The target is Modifier of transcription, from Caudoviricetes, possibly just one domain of it: MITIGEIKRVSTASRSKAAGRLVEVVGLRTNGMGRIKEVKVRIIPSFGRQDTQYAYVSPKFLETHVSAHFASTEPNVQFKWALCKGVEFITDKEFDYIDEYGYPSKTDTMCGFISDQWVEDGEKLYNIVFLGDFRVVKESEITRYVSPRKA

The starting design is a 71-residue minibinder: MSEEEKLEELMYDAKEEVLIELMARAGKSGMNYKEYRAMAKEMLADPEFREMAKEIVKRWLRYYEKLLKEQ

Here is the predicted structure of the unmutated complex.
Amino acid sequence: MITIGEIKRVSTASRSKAAGRLVEVVGLRTNGMGRIKEVKVRIIPSFGRQDTQYAYVSPKFLETHVSAHFASTEPNVQFKWALCKGVEFITDKEFDYIDEYGYPSKTDTMCGFISDQWVEDGEKLYNIVFLGDFRVVKESEITRYVSPRKA
Amino acid sequence: MSEEEKLEELMYDAKEEVLIELMARAGKSGMNYKEYRAMAKEMLADPEFREMAKEIVKRWLRYYEKLLKEQ
């Protein structure tokens, strides 16, 4: 069930510093009856964090990382926005940021990567990886693909 | 540390996180880290993906730095 090298998510119910994070299983400690008592994990780096961090977590807080939503087996459904692409999407509030010229500004638009797409109750939905978290958005809330500026 | 060096570090961190999420969503629940690393290397070899990822990380950096200042 738990094997060395697996990628898991640590439940936010854990009191470990790894709570809510993606982790790699790097060690298992069993009791005298062969049950896994503790799991040593390496915390997968996220935006703004760079150092290697390890933690010990109870196996009950290790969740299967992501139940993949089905995206490519709806033959009659066309998704406007492609998997694995970077997109801009509209948020429900403004955020402060520093614009490309170095000036303070505000935006209700953020960007991230499409990691999943599916249909729910007739609505086309997308999962966006965004600042170390996830956000589900409607097709209409995605505005355009992110492109690097060309010379 | 220069802004360019900081961007490269954040690019590296964001790269791993994004690619792990993308690969896990492709239906490989329980994929080990070696498999994630191999797929991440293949995706990063694609120049188009690299340039798109750089732009996204630059935008996240602008947002992240502003948030840090407000603490």

The site consists mostly of target strands and loops, with a hydrophobic stretch at F113, V129, F130, L131 and F134. The binder's first helix runs from target F47 toward D116, its second meets target I7 and R42, and its third crosses target G86, C111 and G112. All structures and outcomes here are computed, and none has been measured. Each design is built on, and compared with, the best so far, called the incumbent.

The first design, E17F, is a predicted loss. In helix 1, the glutamate lies against target S46 and G132 and hydrogen-bonds to the G132 backbone. With phenylalanine, no reliable pose emerges. The ring cannot make that bond and may be too bulky for the space.

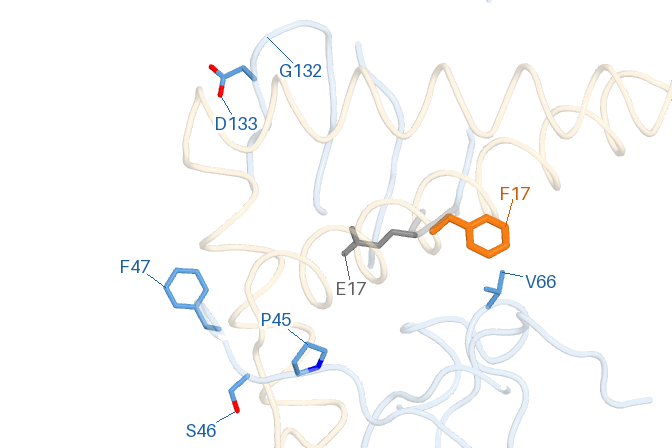
E17F near target S46 and G132, with the old side chain gray, the new one orange and target residues blue. In every panel, a dashed line is a polar contact in that particular model; the discussion ignores those that don't recur across predictions.

K15M+R25H brings a predicted gain and becomes the incumbent. Both edits are in helix 1. Binder K15 has no lasting contact, whereas methionine reaches target F113, a suitable partner for a nonpolar chain. Binder H25 trades arginine's salt bridge to target D116 for a hydrogen bond, and its packing against target S115 for F70. Either edit could account for the gain.

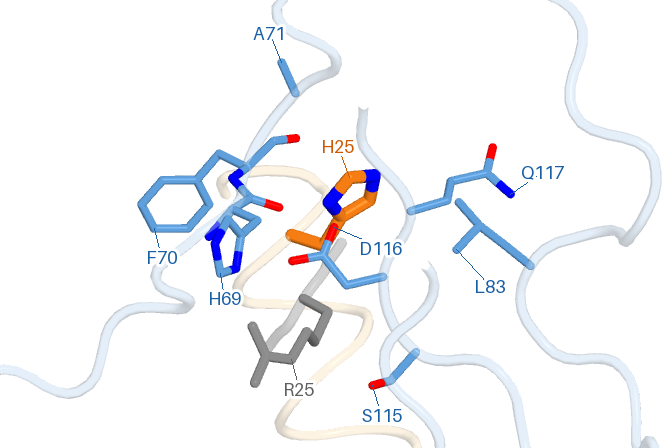
R25H among target F70, S115 and D116.

With I56F, the prediction is a large loss. This helix 3 isoleucine nestles against target G86, C111, G112, F113 and V146, and its replacement leaves the binder without a dependable placement. Glycines let a side chain approach the target backbone closely, so there is probably little room for a ring.

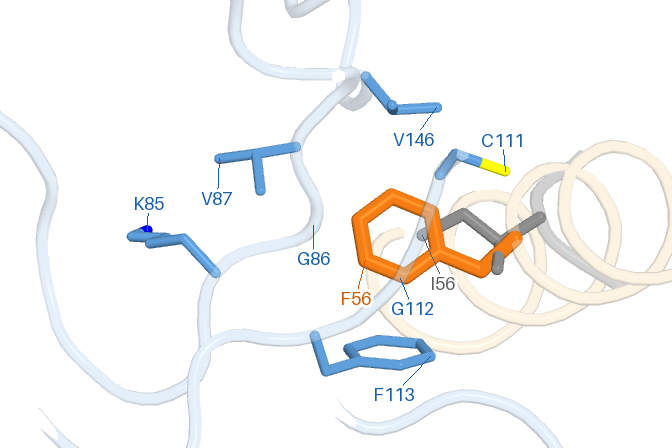
I56F overlaid on the earlier pose, near target G86, G112 and F113.

I56L+L67Q also gives a large predicted loss, and the pose is again uncertain. Binder L67, farther along helix 3, has no regular target partner, which makes position 56 the likelier culprit, though not a proven one. Leucine matches isoleucine in size but branches one carbon farther out, so shape may matter here as well as volume.

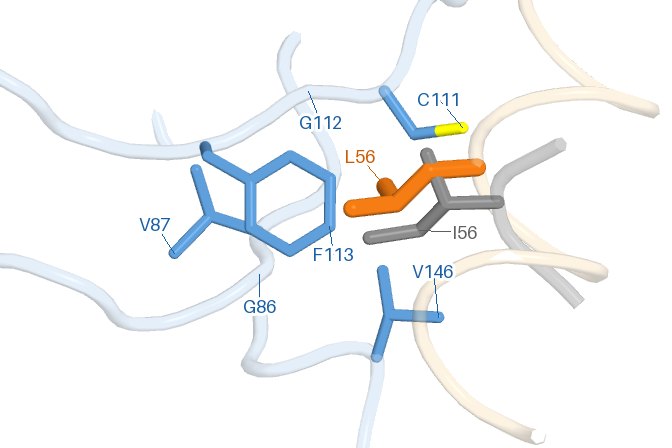
I56L overlaid on the earlier pose, near target C111, F113 and V146.

W60M+Y64F is a large predicted loss, with no trustworthy pose. In helix 3, binder W60 hydrogen-bonds to the target C111 backbone and rests on G112, F113, F130 and L131, while binder Y64 meets target F47, F130 and L131. Methionine lacks the broad ring and its hydrogen-bond donor, plausibly a greater cost than removing tyrosine's hydroxyl, but the edits are not tested separately.

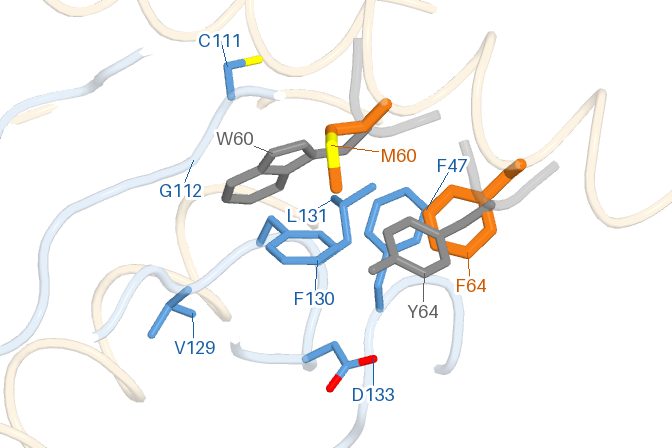
W60M+Y64F beside target F47, C111, F130 and L131.

E17L+M31G yields a predicted gain, and both edits are carried forward. The incumbent's E17 touches only target S46, while leucine settles against V129, G132 and F134, a largely nonpolar patch. In the loop after helix 1, binder M31 only grazes target G5 and I7, but glycine forms a backbone-to-backbone hydrogen bond with I7, perhaps thanks to its flexibility. Binder S29 also gains a hydrogen bond to the target H65 backbone. The credit cannot be divided between the edits.

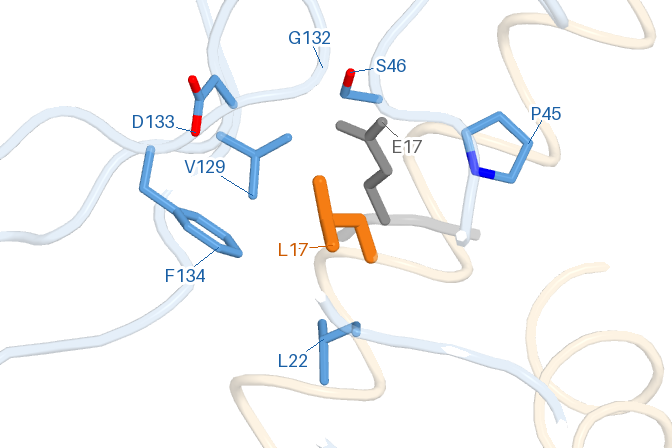
E17L beside target V129, G132 and F134.

For N32P+M43W, a large loss is predicted and the pose cannot be trusted. The incumbent's loop residue N32 lies on target G5, and its M43, in helix 2, brushes target C84. Proline could distort the loop between binder G31 and Y33, both of which bond to the target backbone, or tryptophan could crowd its neighbours.

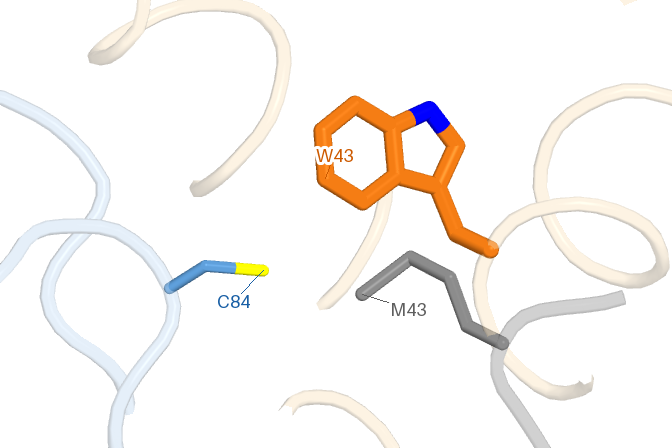
M43W overlaid on the earlier pose, near target C84.

E21A+H25N comes out as a predicted loss. In helix 1, alanine keeps glutamate's contact with target F134 but gives up the hydrogen bond to H65 and the packing on S115. Binder N25 still bonds to target D116, as histidine does. The binder shifts, and its S29 loses hold of target H65. Removing the polar group at position 21 looks like the more probable cause.

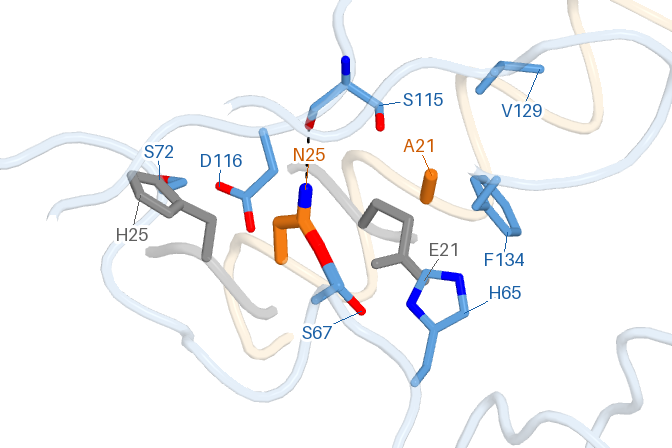
E21A+H25N among target H65, S115, D116 and F134.

G27A produces a large predicted loss. Neither residue at this loop position holds a contact with the target, yet the pose moves, separating binder E21, L22 and A24 from target F134, C84 and V66, respectively. Glycine can adopt backbone angles that strain alanine, and the turn out of helix 1 may need them.

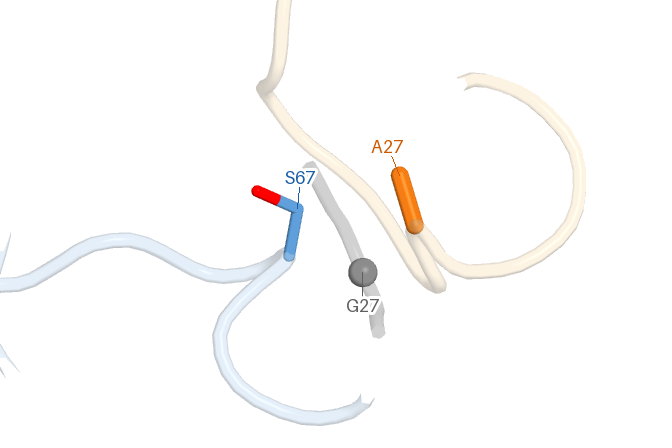
G27A near target S67, with the old binder overlaid on the new pose.

L17W+A26M registers a predicted loss. Tryptophan leaves leucine's place against target V129, G132 and F134, instead touching target L22 and hydrogen-bonding to the P45 backbone. Binder position 26, at the end of helix 1, goes from no lasting contact to a faint one with target F70. The second edit clouds the comparison, but this result and E17F both suggest that a ring fits poorly at position 17.

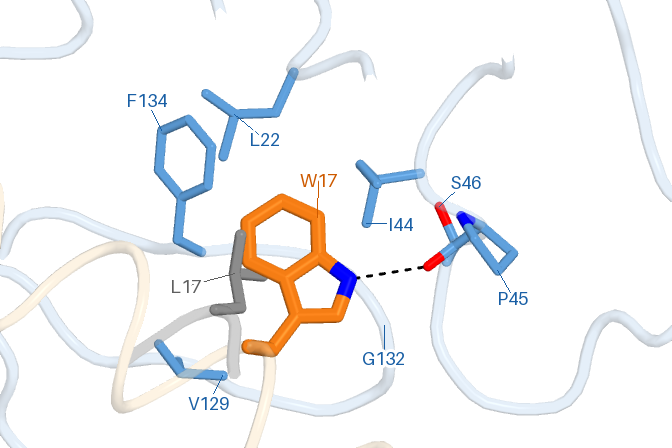
L17W among target L22, P45, V129 and F134.

E9N+Y63M leaves the prediction essentially unchanged, and the incumbent stays. Position 9 in helix 1 has no consistent partner either way. In helix 3, binder Y63 packs against target M110 and L131, while methionine keeps M110 and exchanges L131 for Y97. This spot seems to accept either a ring or a flexible nonpolar chain.

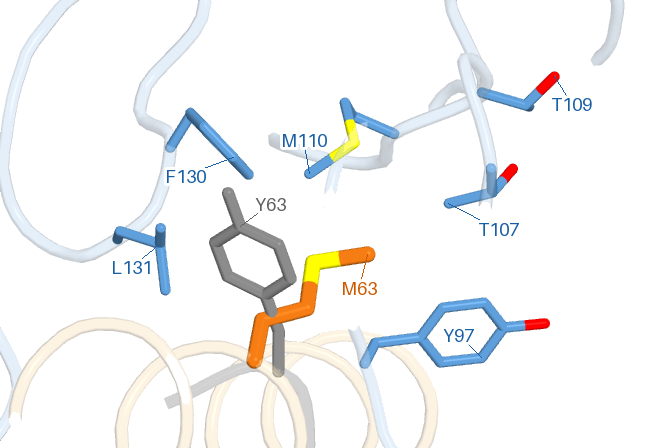
Y63M near target Y97, M110 and L131.

The outcome of M52F+K66L is a large predicted loss, without a credible pose. Both edits are in helix 3, where the incumbent's M52 lies on target G86, F113 and V146 and its K66 makes no stable contact. A rigid ring may fail where methionine can bend to fit, although K66L could contribute.

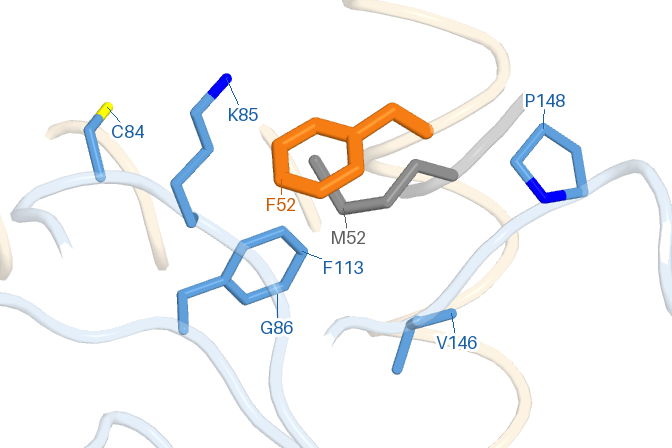
M52F overlaid on the earlier pose, near target G86, F113 and V146.

E21D scores a predicted gain and takes over as the incumbent. Aspartate retains glutamate's hydrogen bond to target H65 and its packing on S115 and F134, and adds hydrogen bonds to S115 and N127. Being one carbon shorter, it apparently places the same acidic group better among these polar partners, enough to outweigh the nearby negative charge of target D116. Here the gain belongs to a single edit.

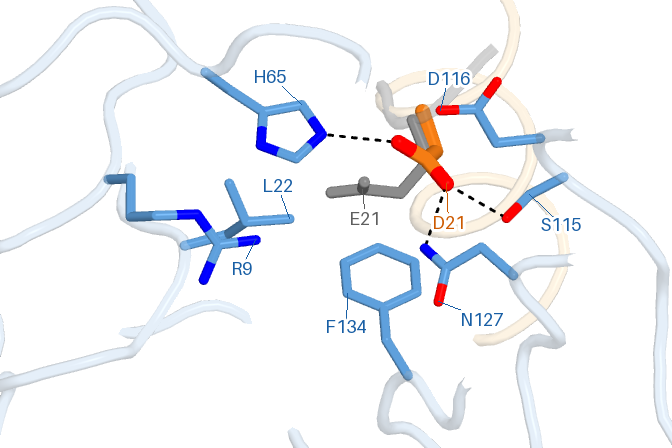
E21D among target H65, S115, D116 and N127.

N32S+K58E results in a predicted loss. Serine keeps the binder loop's contact with target G5, and position 58 in helix 3, previously unpartnered, gains a salt bridge to target R149. Binder S29, however, loses its hydrogen bond to target H65. A disturbed loop may be responsible, and a new salt bridge evidently does not guarantee a better prediction.

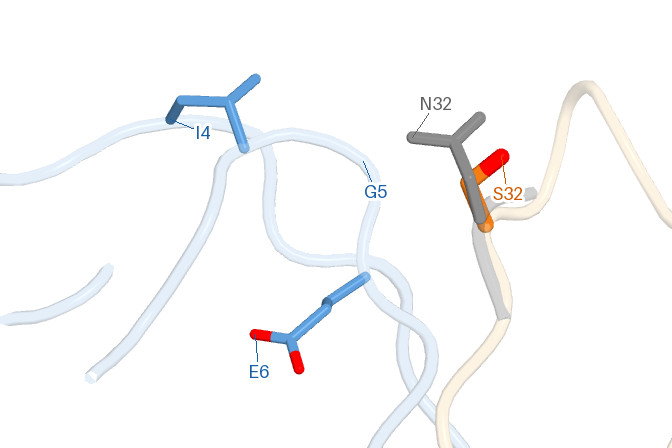
N32S beside target I4, G5 and E6.

L17Q+V57I leads to a large predicted loss and an unresolved pose. The incumbent's L17 sits against target I44, V129, G132 and F134, and its V57, in helix 3, touches target F47. A polar amide probably replaces leucine poorly in these surroundings, but isoleucine's extra carbon might also cause crowding.

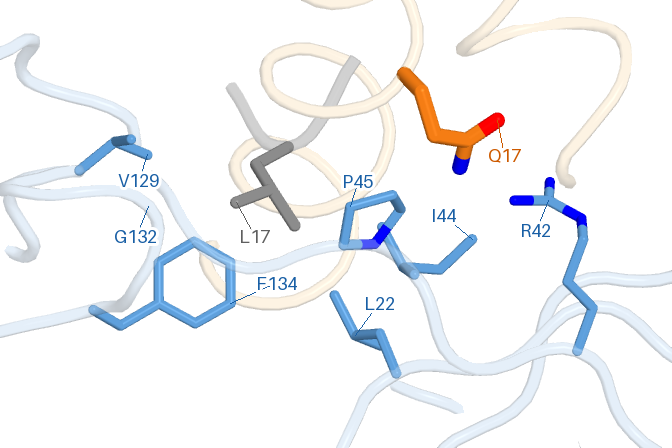
L17Q overlaid on the earlier pose, near target I44, V129 and F134.

E9N+E51L is a predicted loss. Binder position 9 gives up a faint touch on target Q50, while position 51 in helix 3 packs against target P148 before and after. Elsewhere, binder Y33 parts from target I7, and binder V57 from target F47. Since E9N appeared in a neutral pair, suspicion falls on E51L, but the local contacts offer no clear explanation.

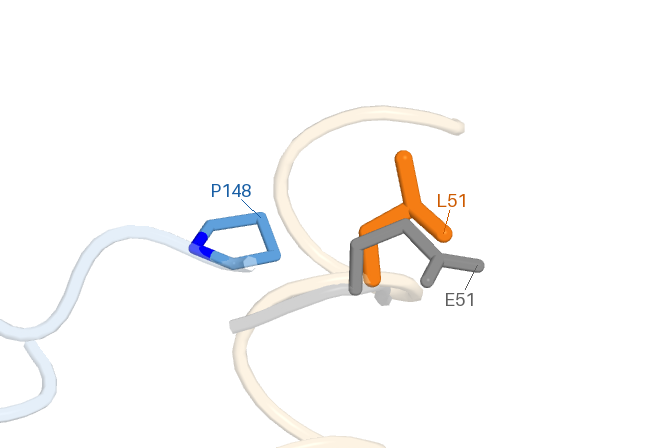
E51L beside target P148.

L19V causes a large predicted loss. Neither side chain at this helix 1 position engages the target steadily, but the pose changes, and binder L10, M15 and L17 come away from target F47, F113 and V129, respectively. Valine is shorter and less comfortable in a helix, so it may unsettle the binder's own packing.

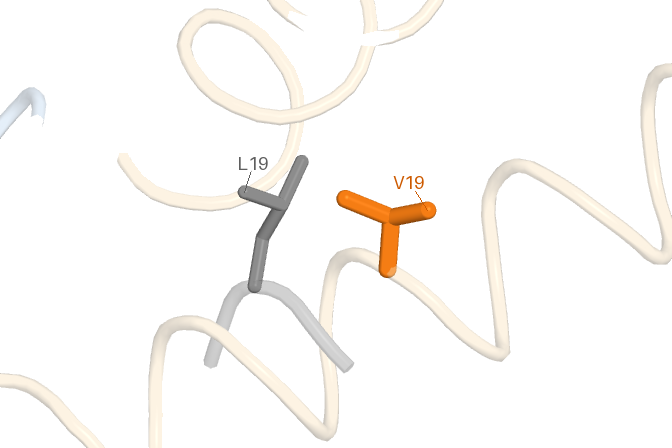
L19V, with the old binder overlaid on the new pose.

A14V+Y33R gives a large predicted loss. In helix 2, tyrosine packs against target I7, E24, R42 and I44 and makes a backbone hydrogen bond with G5, whereas arginine keeps none of this. In helix 1, alanine's light touch on target F113 and V129 disappears with valine, and the pose shifts. Arginine may be repelled by target R42, or valine may wedge the helix away.

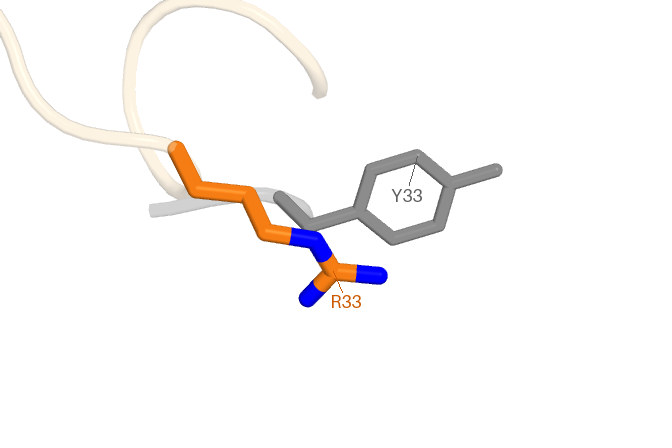
A14V+Y33R, with the old binder overlaid on the new pose.

The best design overall carries K15M+E17L+E21D+R25H+M31G, a large predicted gain over the start, and its modelled interface is confident: MSEEEKLEELMYDAMELVLIDLMAHAGKSGGNYKEYRAMAKEMLADPEFREMAKEIVKRWLRYYEKLLKEQ

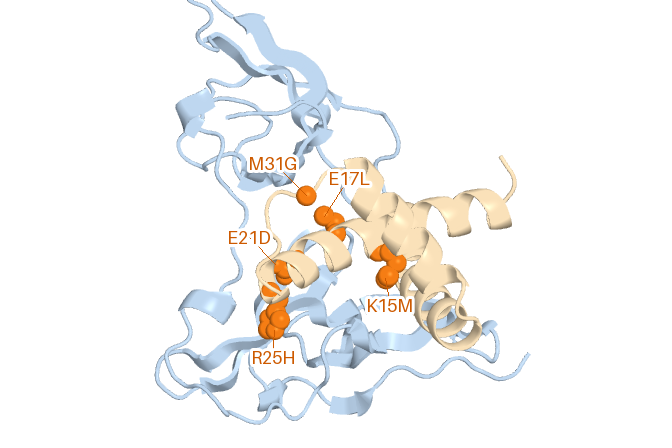
The whole final complex, with the target pale blue, the binder pale orange and the changed side chains as orange spheres.

For this target, the predictions favor closely fitted nonpolar side chains around target F113 and V129. On the binder, that means isoleucine at 56, methionine at 15 and 52, tryptophan at 60 with its bond to the target C111 backbone, and leucine at 17 against target V129 and F134. They also favor a short acid at binder position 21 for target H65, S115 and N127, a hydrogen-bonding residue such as histidine at 25 for target D116, and glycine at 31 and tyrosine at 33 along target G5 and I7. Apart from I56 and D21, these preferences rest mainly on paired edits.

The predictions argue against rings at binder positions 17 and 56, and probably 52, and against proline at 32. They also favor keeping binder L19 and G27, which seem to support the pose without holding the target themselves.